Biochemist: A tyrosine on one of the target's loops sits amid the binder's side chains. The target is a DUF3471 domain-containing protein from Spirosomataceae, possibly just one domain of it: MKALFLSALLMYTSAAVSPVSAHNTPNQASAFITADDKELQQYAGTYTFTENGTFQKLTITVEKGELYGQVDSNESYKLVKQSEPDSYKSTSTYGSVYTFTRDPNTKAVTGFRMKIMDYNLEGKKDKQ

The starting binder is a nanobody: EVQLVESGGGLVQAGGSLRLSCVASGIISNSEDLAWYRQPPGNERDWVATILYKLTMYADSVKGRFTVSRDNAKNTLYLQMNSLEPEDTATYYCWDNDNEIWGQGTLVTVSS

Predicted structure:
Amino acid sequence: MKALFLSALLMYTSAAVSPVSAHNTPNQASAFITADDKELQQYAGTYTFTENGTFQKLTITVEKGELYGQVDSNESYKLVKQSEPDSYKSTSTYGSVYTFTRDPNTKAVTGFRMKIMDYNLEGKKDKQ
Amino acid sequence: EVQLVESGGGLVQAGGSLRLSCVASGIISNSEDLAWYRQPPGNERDWVATILYKLTMYADSVKGRFTVSRDNAKNTLYLQMNSLEPEDTATYYCWDNDNEIWGQGTLVTVSS
Repeated sequence: MKALFLSALLMYTSAAVSPVSAHNTPNQASAFITADDKELQQYAGTYTFTENGTFQKLTITVEKGELYGQVDSNESYKLVKQSEPDSYKSTSTYGSVYTFTRDPNTKAVTGFRMKIMDYNLEGKKDKQ
Repeated sequence: EVQLVESGGGLVQAGGSLRLSCVASGIISNSEDLAWYRQPPGNERDWVATILYKLTMYADSVKGRFTVSRDNAKNTLYLQMNSLEPEDTATYYCWDNDNEIWGQGTLVTVSS
């Protein structure tokens, strides 16, 4: 799915979406490297889906100031911050929306909810 | 060589039904992300329906009319199309996302 949409668009044009350019370097570098990178690391890690029999694992990584999500052994997709707190939308074809959940006392990220089309799934962050 | 082969297309009157099949030839994979797309004449290929593990998902334009299913023993993906409308006219393709393979397509023509 993802490969088709991206491949079809990229094959028709050489203008693939490329978020980074050298033109952003001077003052943007200092503004680009912020507490947001530290904030993103709080989501990183592996999570286990709690429902039986559908998906098993979610892996969240941080790379160059962006979150990436991988369900099981499928392809990793960029997660784009949404206006709601702790909410990120996958760039995959289905546009899954992840909302990370936290312990109300420690504020640590402890799990997630995932909306994919008409389905709502959830999971818990694995112990490290 | 591995390929997906669609069948079941044809000419049908509006309101009718068709069942498309997509058989995997030489593929034995545990593919969990299988889909149907369609390309209307002169248009781009549009997503129609997906079966992802046990989840079934549909484009808004086909919800309630189309049903995707699979038979793993036969390596076959199905699309049951009911209440067909002229705008459903298209070449229908199956897509195996895990193996990144397209079928060759089957034409569905819905006449008014």

Structural biologist: That tyrosine is Y94, numbering each chain sequentially rather than by an antibody scheme. Binder D33 and T50 hydrogen-bond to it, while CDR2 lies across target F55, I116, M117 and Y119. Every structure and outcome here comes from computation, not measurement. We compare each candidate with the reference, the best design so far.

Biochemist: How does L55Q, in the binder's CDR2, affect affinity?

Structural biologist: Predicted affinity falls sharply. The leucine rests against target T54, F55 and Y119, and with glutamine no reliable pose emerges. A polar amide probably suits that aromatic patch poorly.

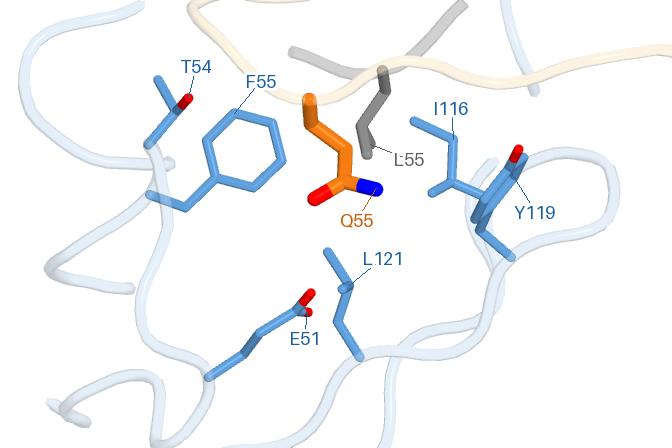
L55Q near target T54, F55 and Y119, with the old side chain gray, the new one orange and target residues blue. Each close-up shows one of several predicted models, with close polar atoms joined by dashes; the description keeps to bonds found in a majority of the models.

Biochemist: Does L52I/Y58K/N97G bind more or less tightly?

Structural biologist: Far less tightly, by prediction, with no dependable pose. In CDR2, L52 touches target F55 and Y94, and Y58 grazes target M117; N97, in CDR3, has no steady partner. This candidate cannot separate their effects.

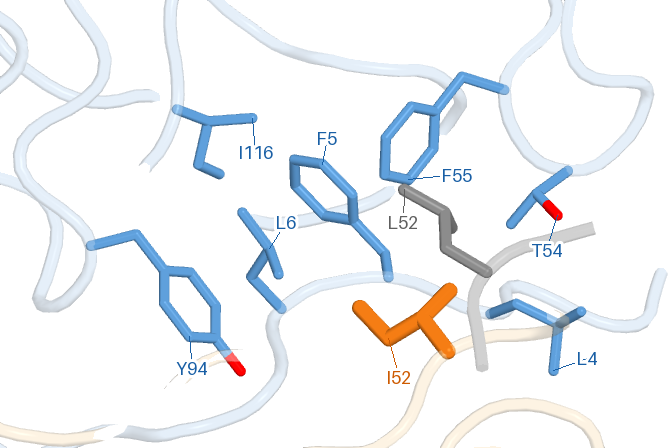
L52I near target F55, Y94 and I116.

Biochemist: How would you rate M57L/E100K?

Structural biologist: Beneficial in the prediction, and it becomes the reference. Leucine keeps methionine's CDR2 contacts with target Y94, I116, M117 and Y119. In CDR3, lysine turns a like-charge encounter with target E75 into a salt bridge, although binder Y53 loses its hydrogen bond to target D72. The charge reversal is a plausible cause, but neither substitution is tested alone.

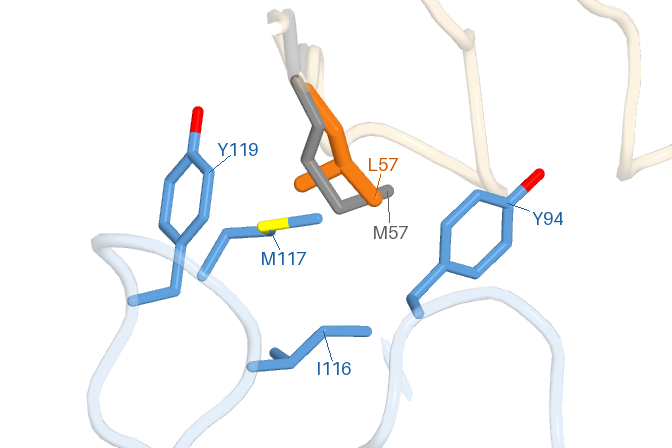
M57L beside target Y94, I116, M117 and Y119.

Biochemist: What is the consequence of E32N, in CDR1?

Structural biologist: Greatly reduced predicted binding. The candidate finds no convincing pose, yet E32 has no steady target partner, so the contacts don't explain it.

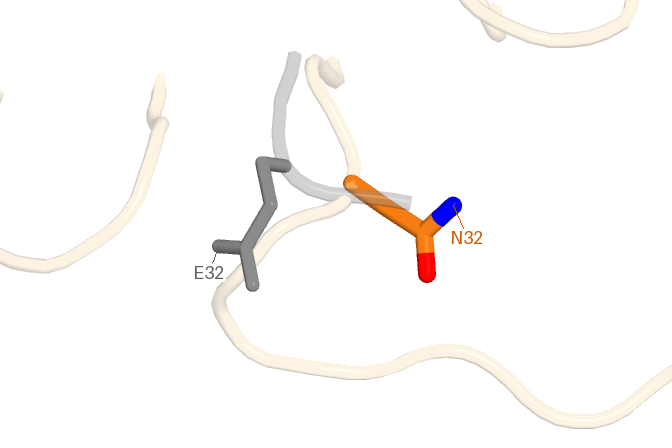
E32N overlaid on the reference pose, with no target residue near enough to draw.

Biochemist: Is binding gained or reduced with L52I alone?

Structural biologist: Heavily reduced, the model suggests, with no trustworthy pose. Isoleucine is as hydrophobic as leucine but branches next to the backbone, which may spoil the fit against target F55 and Y94.

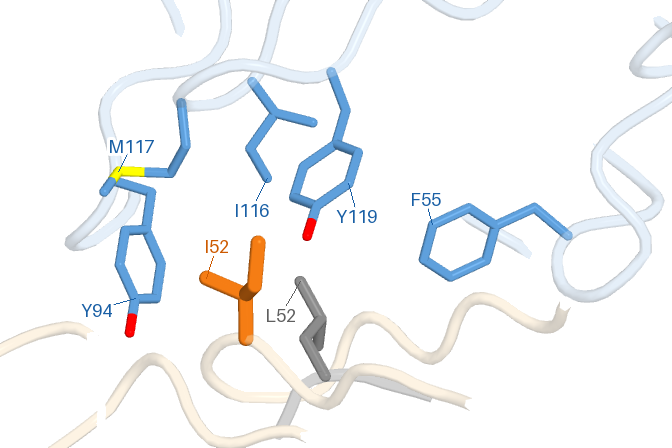
L52I among target F55, Y94 and I116.

Biochemist: Does D98N strengthen or weaken the complex?

Structural biologist: It strengthens the modelled complex and joins the reference. The CDR3 aspartate has no steady contact, whereas asparagine hydrogen-bonds to target N74, and binder Y53 regains its bond to target D72. Shedding a negative charge may also help near this acidic loop.

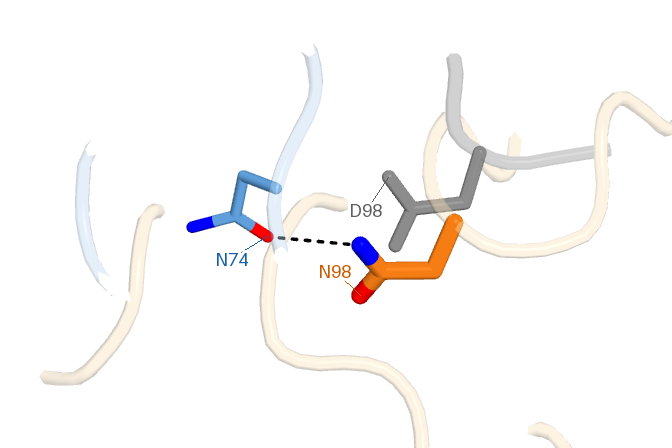
D98N beside target N74.

Biochemist: What does L52F do to affinity?

Structural biologist: Nothing discernible in the prediction, so the reference stands. Phenylalanine keeps target F55 and Y94 and also reaches N74 and I116. There is evidently room for a ring, though extra contact brings no clear gain.

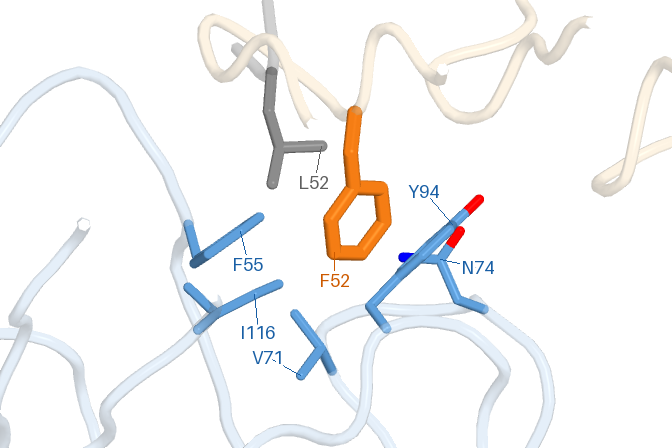
L52F among target F55, N74, Y94 and I116.

Biochemist: Is E32N/L52Y a tighter or looser binder?

Structural biologist: Much looser, as computed. Binder N32 has no steady partner, and Y52 keeps target F55 but trades Y94 for a hydrogen bond to D72. The pose shifts: binder K54 gains bonds to the target backbone, but binder D33 loses its bond to target Y94, and Y53 lets go of target F55 and D72. The new bonds apparently cannot make up for those losses.

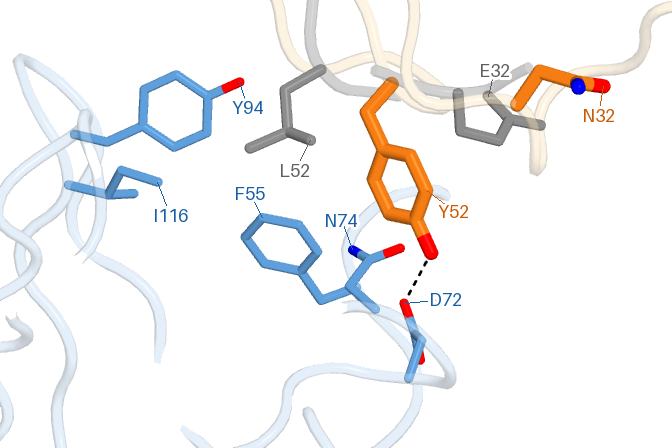
L52Y and E32N, with target F55, D72 and Y94.

Biochemist: What is your verdict on L55K?

Structural biologist: Very harmful, according to the model, and no pose is credible. Lysine, like glutamine, offers a polar tip where leucine meets target T54, F55 and Y119, which suggests a need for a nonpolar side chain.

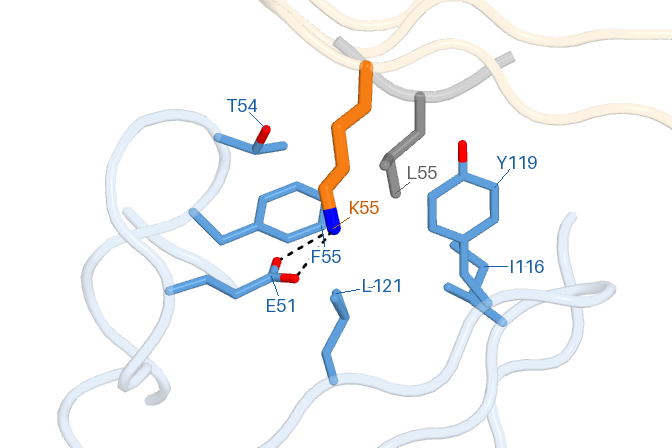
L55K near target T54, F55 and Y119.

Biochemist: Sum up L52V/K54Q/Y58F, all in CDR2.

Structural biologist: Predicted binding drops steeply, without a settled pose. In the reference, L52 meets target F55 and Y94, K54 leans on target G53, and Y58 brushes target M117. Valine branches like isoleucine, making it a suspect, but the other substitutions could contribute.

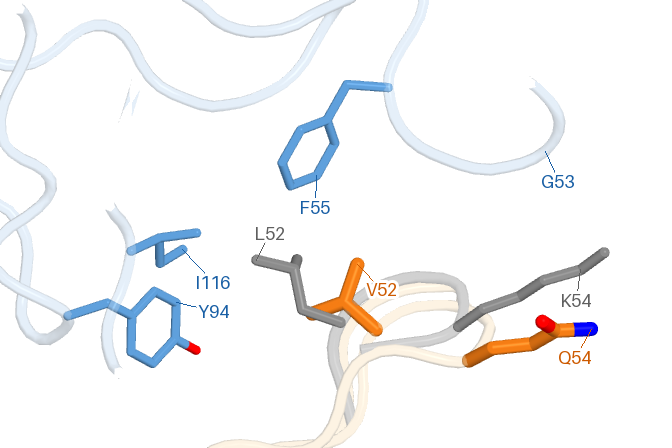
L52V and K54Q overlaid on the reference pose, near target G53, F55 and Y94.

Biochemist: Do we gain or lose binding with T50Y?

Structural biologist: We lose a great deal of computed binding, and the pose becomes uncertain. This small CDR2 threonine both touches target Y94 and hydrogen-bonds to it. A tyrosine is probably too bulky to do the same.

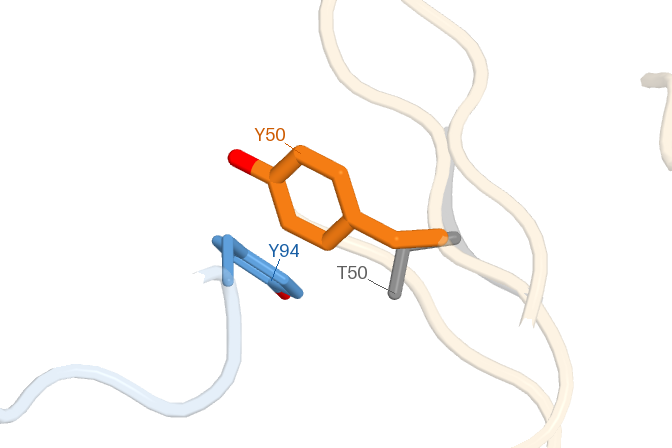
T50Y overlaid on the reference pose, beside target Y94.

Biochemist: Is the complex stronger or weaker with D33N/L57E/N97R?

Structural biologist: Much weaker in the prediction. In CDR1, N33 only skims target T93 and Y94, without aspartate's hydrogen bond. Binder E57 keeps only M117 of leucine's partners and brings its charge close to target D118, while R97 brushes target T93 instead of Y77. The pose moves, and framework W47 loses target T93, Y94 and M117. Repulsion and lost anchoring could both matter.

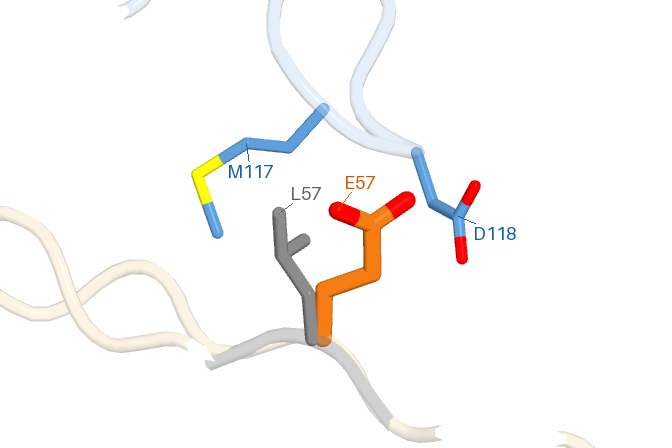
L57E near target M117 and D118, with the old binder overlaid on the new pose.

Biochemist: Evaluate the effect of N97Q on affinity.

Structural biologist: Predicted affinity is about the same, so we keep the reference. Asparagine grazes target Y77, while the longer glutamine hydrogen-bonds to target E75. That bond may be too exposed to water to add much.

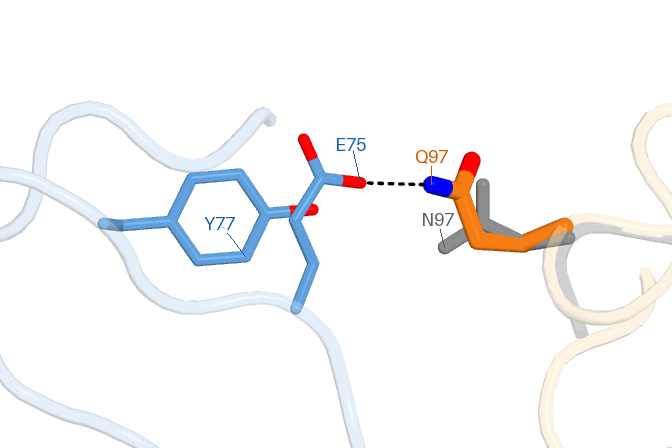
N97Q near target E75 and Y77.

Biochemist: Does D33Q/T50A/Y58R hold the target more or less firmly?

Structural biologist: Far less firmly, the model says, and it cannot place the binder with confidence. Both D33 and T50, the hydrogen-bond partners of target Y94, are replaced, along with Y58 at the edge of target M117. Disturbing that pair is a likely cause, though not an isolated one.

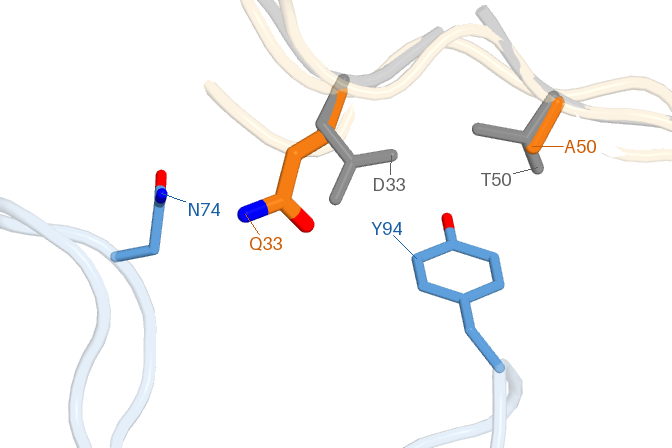
D33Q and T50A overlaid on the reference pose, near target N74 and Y94.

Biochemist: How does N99A rate?

Structural biologist: Neutral, as predicted binding goes, and it isn't kept. Neither side chain at this CDR3 position makes steady contact with the target.

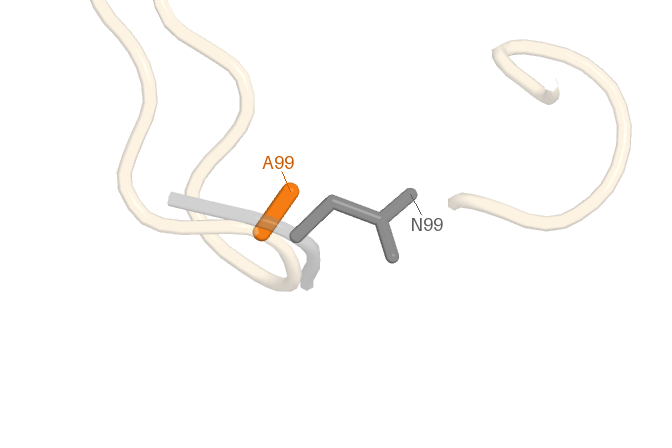
N99A, with no target residue near enough to draw.

Biochemist: What follows from I28T/E32N/L52Y?

Structural biologist: Enhanced predicted binding, making this the reference. Binder Y52 keeps target F55 and Y94 and adds I116, while K54 picks up target T54. Neither T28 nor N32, both in CDR1, has a steady partner. Only I28T distinguishes this from the much poorer E32N/L52Y candidate, so it matters in this combination. It may alter the shape of CDR1, but the contacts don't show how.

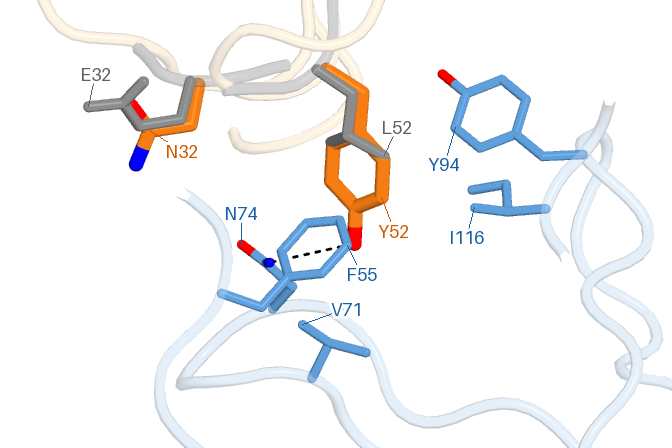
L52Y and E32N, with target F55, Y94 and I116.

Biochemist: Is binding gained or reduced with Y53F?

Structural biologist: Gained, in the model, and we carry it forward. Without its hydroxyl, this CDR2 ring gives up hydrogen bonds to target D72 and N74 and lies against F55, V71, D72 and N74, leaving T54. Binder N32 now bonds to target N74, while N98 loses that bond and K54 loses target T54. Nonpolar packing seems worth more here than the hydroxyl.

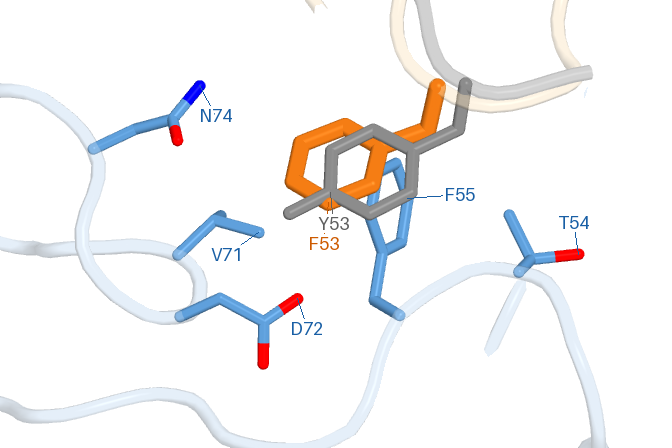
Y53F among target F55, V71, D72 and N74.

Biochemist: Does Y52E/L55P/L57Y strengthen or weaken the complex?

Structural biologist: It severely weakens the predicted complex, leaving no reliable pose. Together the original residues cover target F55, Y94, I116, M117 and Y119. A buried charge, a proline constraining the backbone or an oversized ring could each disrupt that packing.

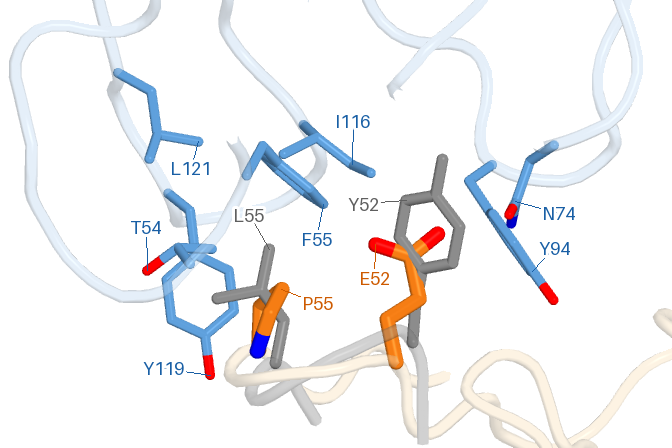
Y52E and L55P overlaid on the reference pose, near target F55, Y94 and Y119.

Biochemist: How does T50I/K54L/N97F affect affinity?

Structural biologist: Computed affinity falls a long way, and the binder's placement is uncertain. In the reference, T50 hydrogen-bonds to target Y94, K54 to the backbone of target G53, and N97 to target Y77. None of the new side chains can form such bonds, though their individual effects are unresolved.

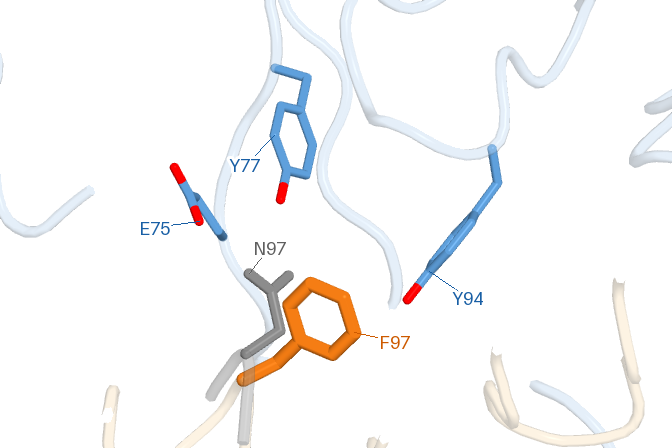
N97F overlaid on the reference pose, near target E75, Y77 and Y94.

Biochemist: Which design is best overall?

Structural biologist: The one carrying I28T/E32N/L52Y/Y53F/M57L/D98N/E100K. It has a confidently modelled interface and far better predicted binding than the start: EVQLVESGGGLVQAGGSLRLSCVASGITSNSNDLAWYRQPPGNERDWVATIYFKLTLYADSVKGRFTVSRDNAKNTLYLQMNSLEPEDTATYYCWDNNNKIWGQGTLVTVSS

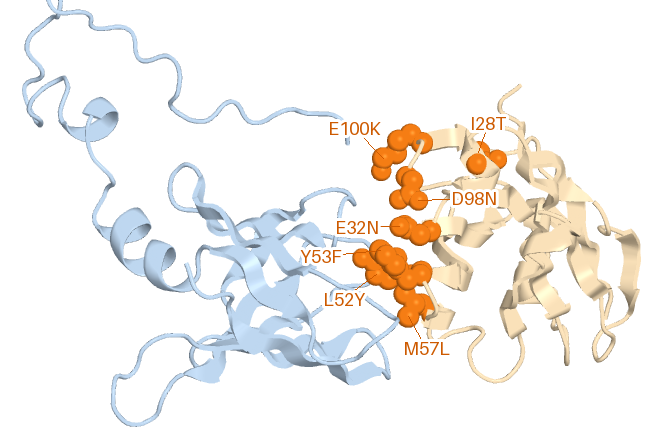
The final complex, with the target pale blue, the binder pale orange and side chains that differ from the start as orange spheres.

Biochemist: So what does this target want from a binder?

Structural biologist: The predictions favor a nonpolar CDR2 surface over target F55, Y94, I116, M117 and Y119: leucines at binder 55 and 57, phenylalanine at 53, and leucine or a ring at 52, supported by framework W47. Tyrosine at 52 helps only in the candidate that also brings T28 and N32. They favor keeping binder D33 and the small T50 bonded to target Y94, and the best design retains T56's backbone bond to target Y119.

Around that core, they favor complementing the target's acids, with binder K100 facing E75, framework K63 facing D118, and a neutral amide at 98. Binder 97 tolerates glutamine, and 99 alanine. They disfavor polar side chains at binder 55, branching next to the backbone at 52, bulk at 50 and, less certainly, an acid at 57.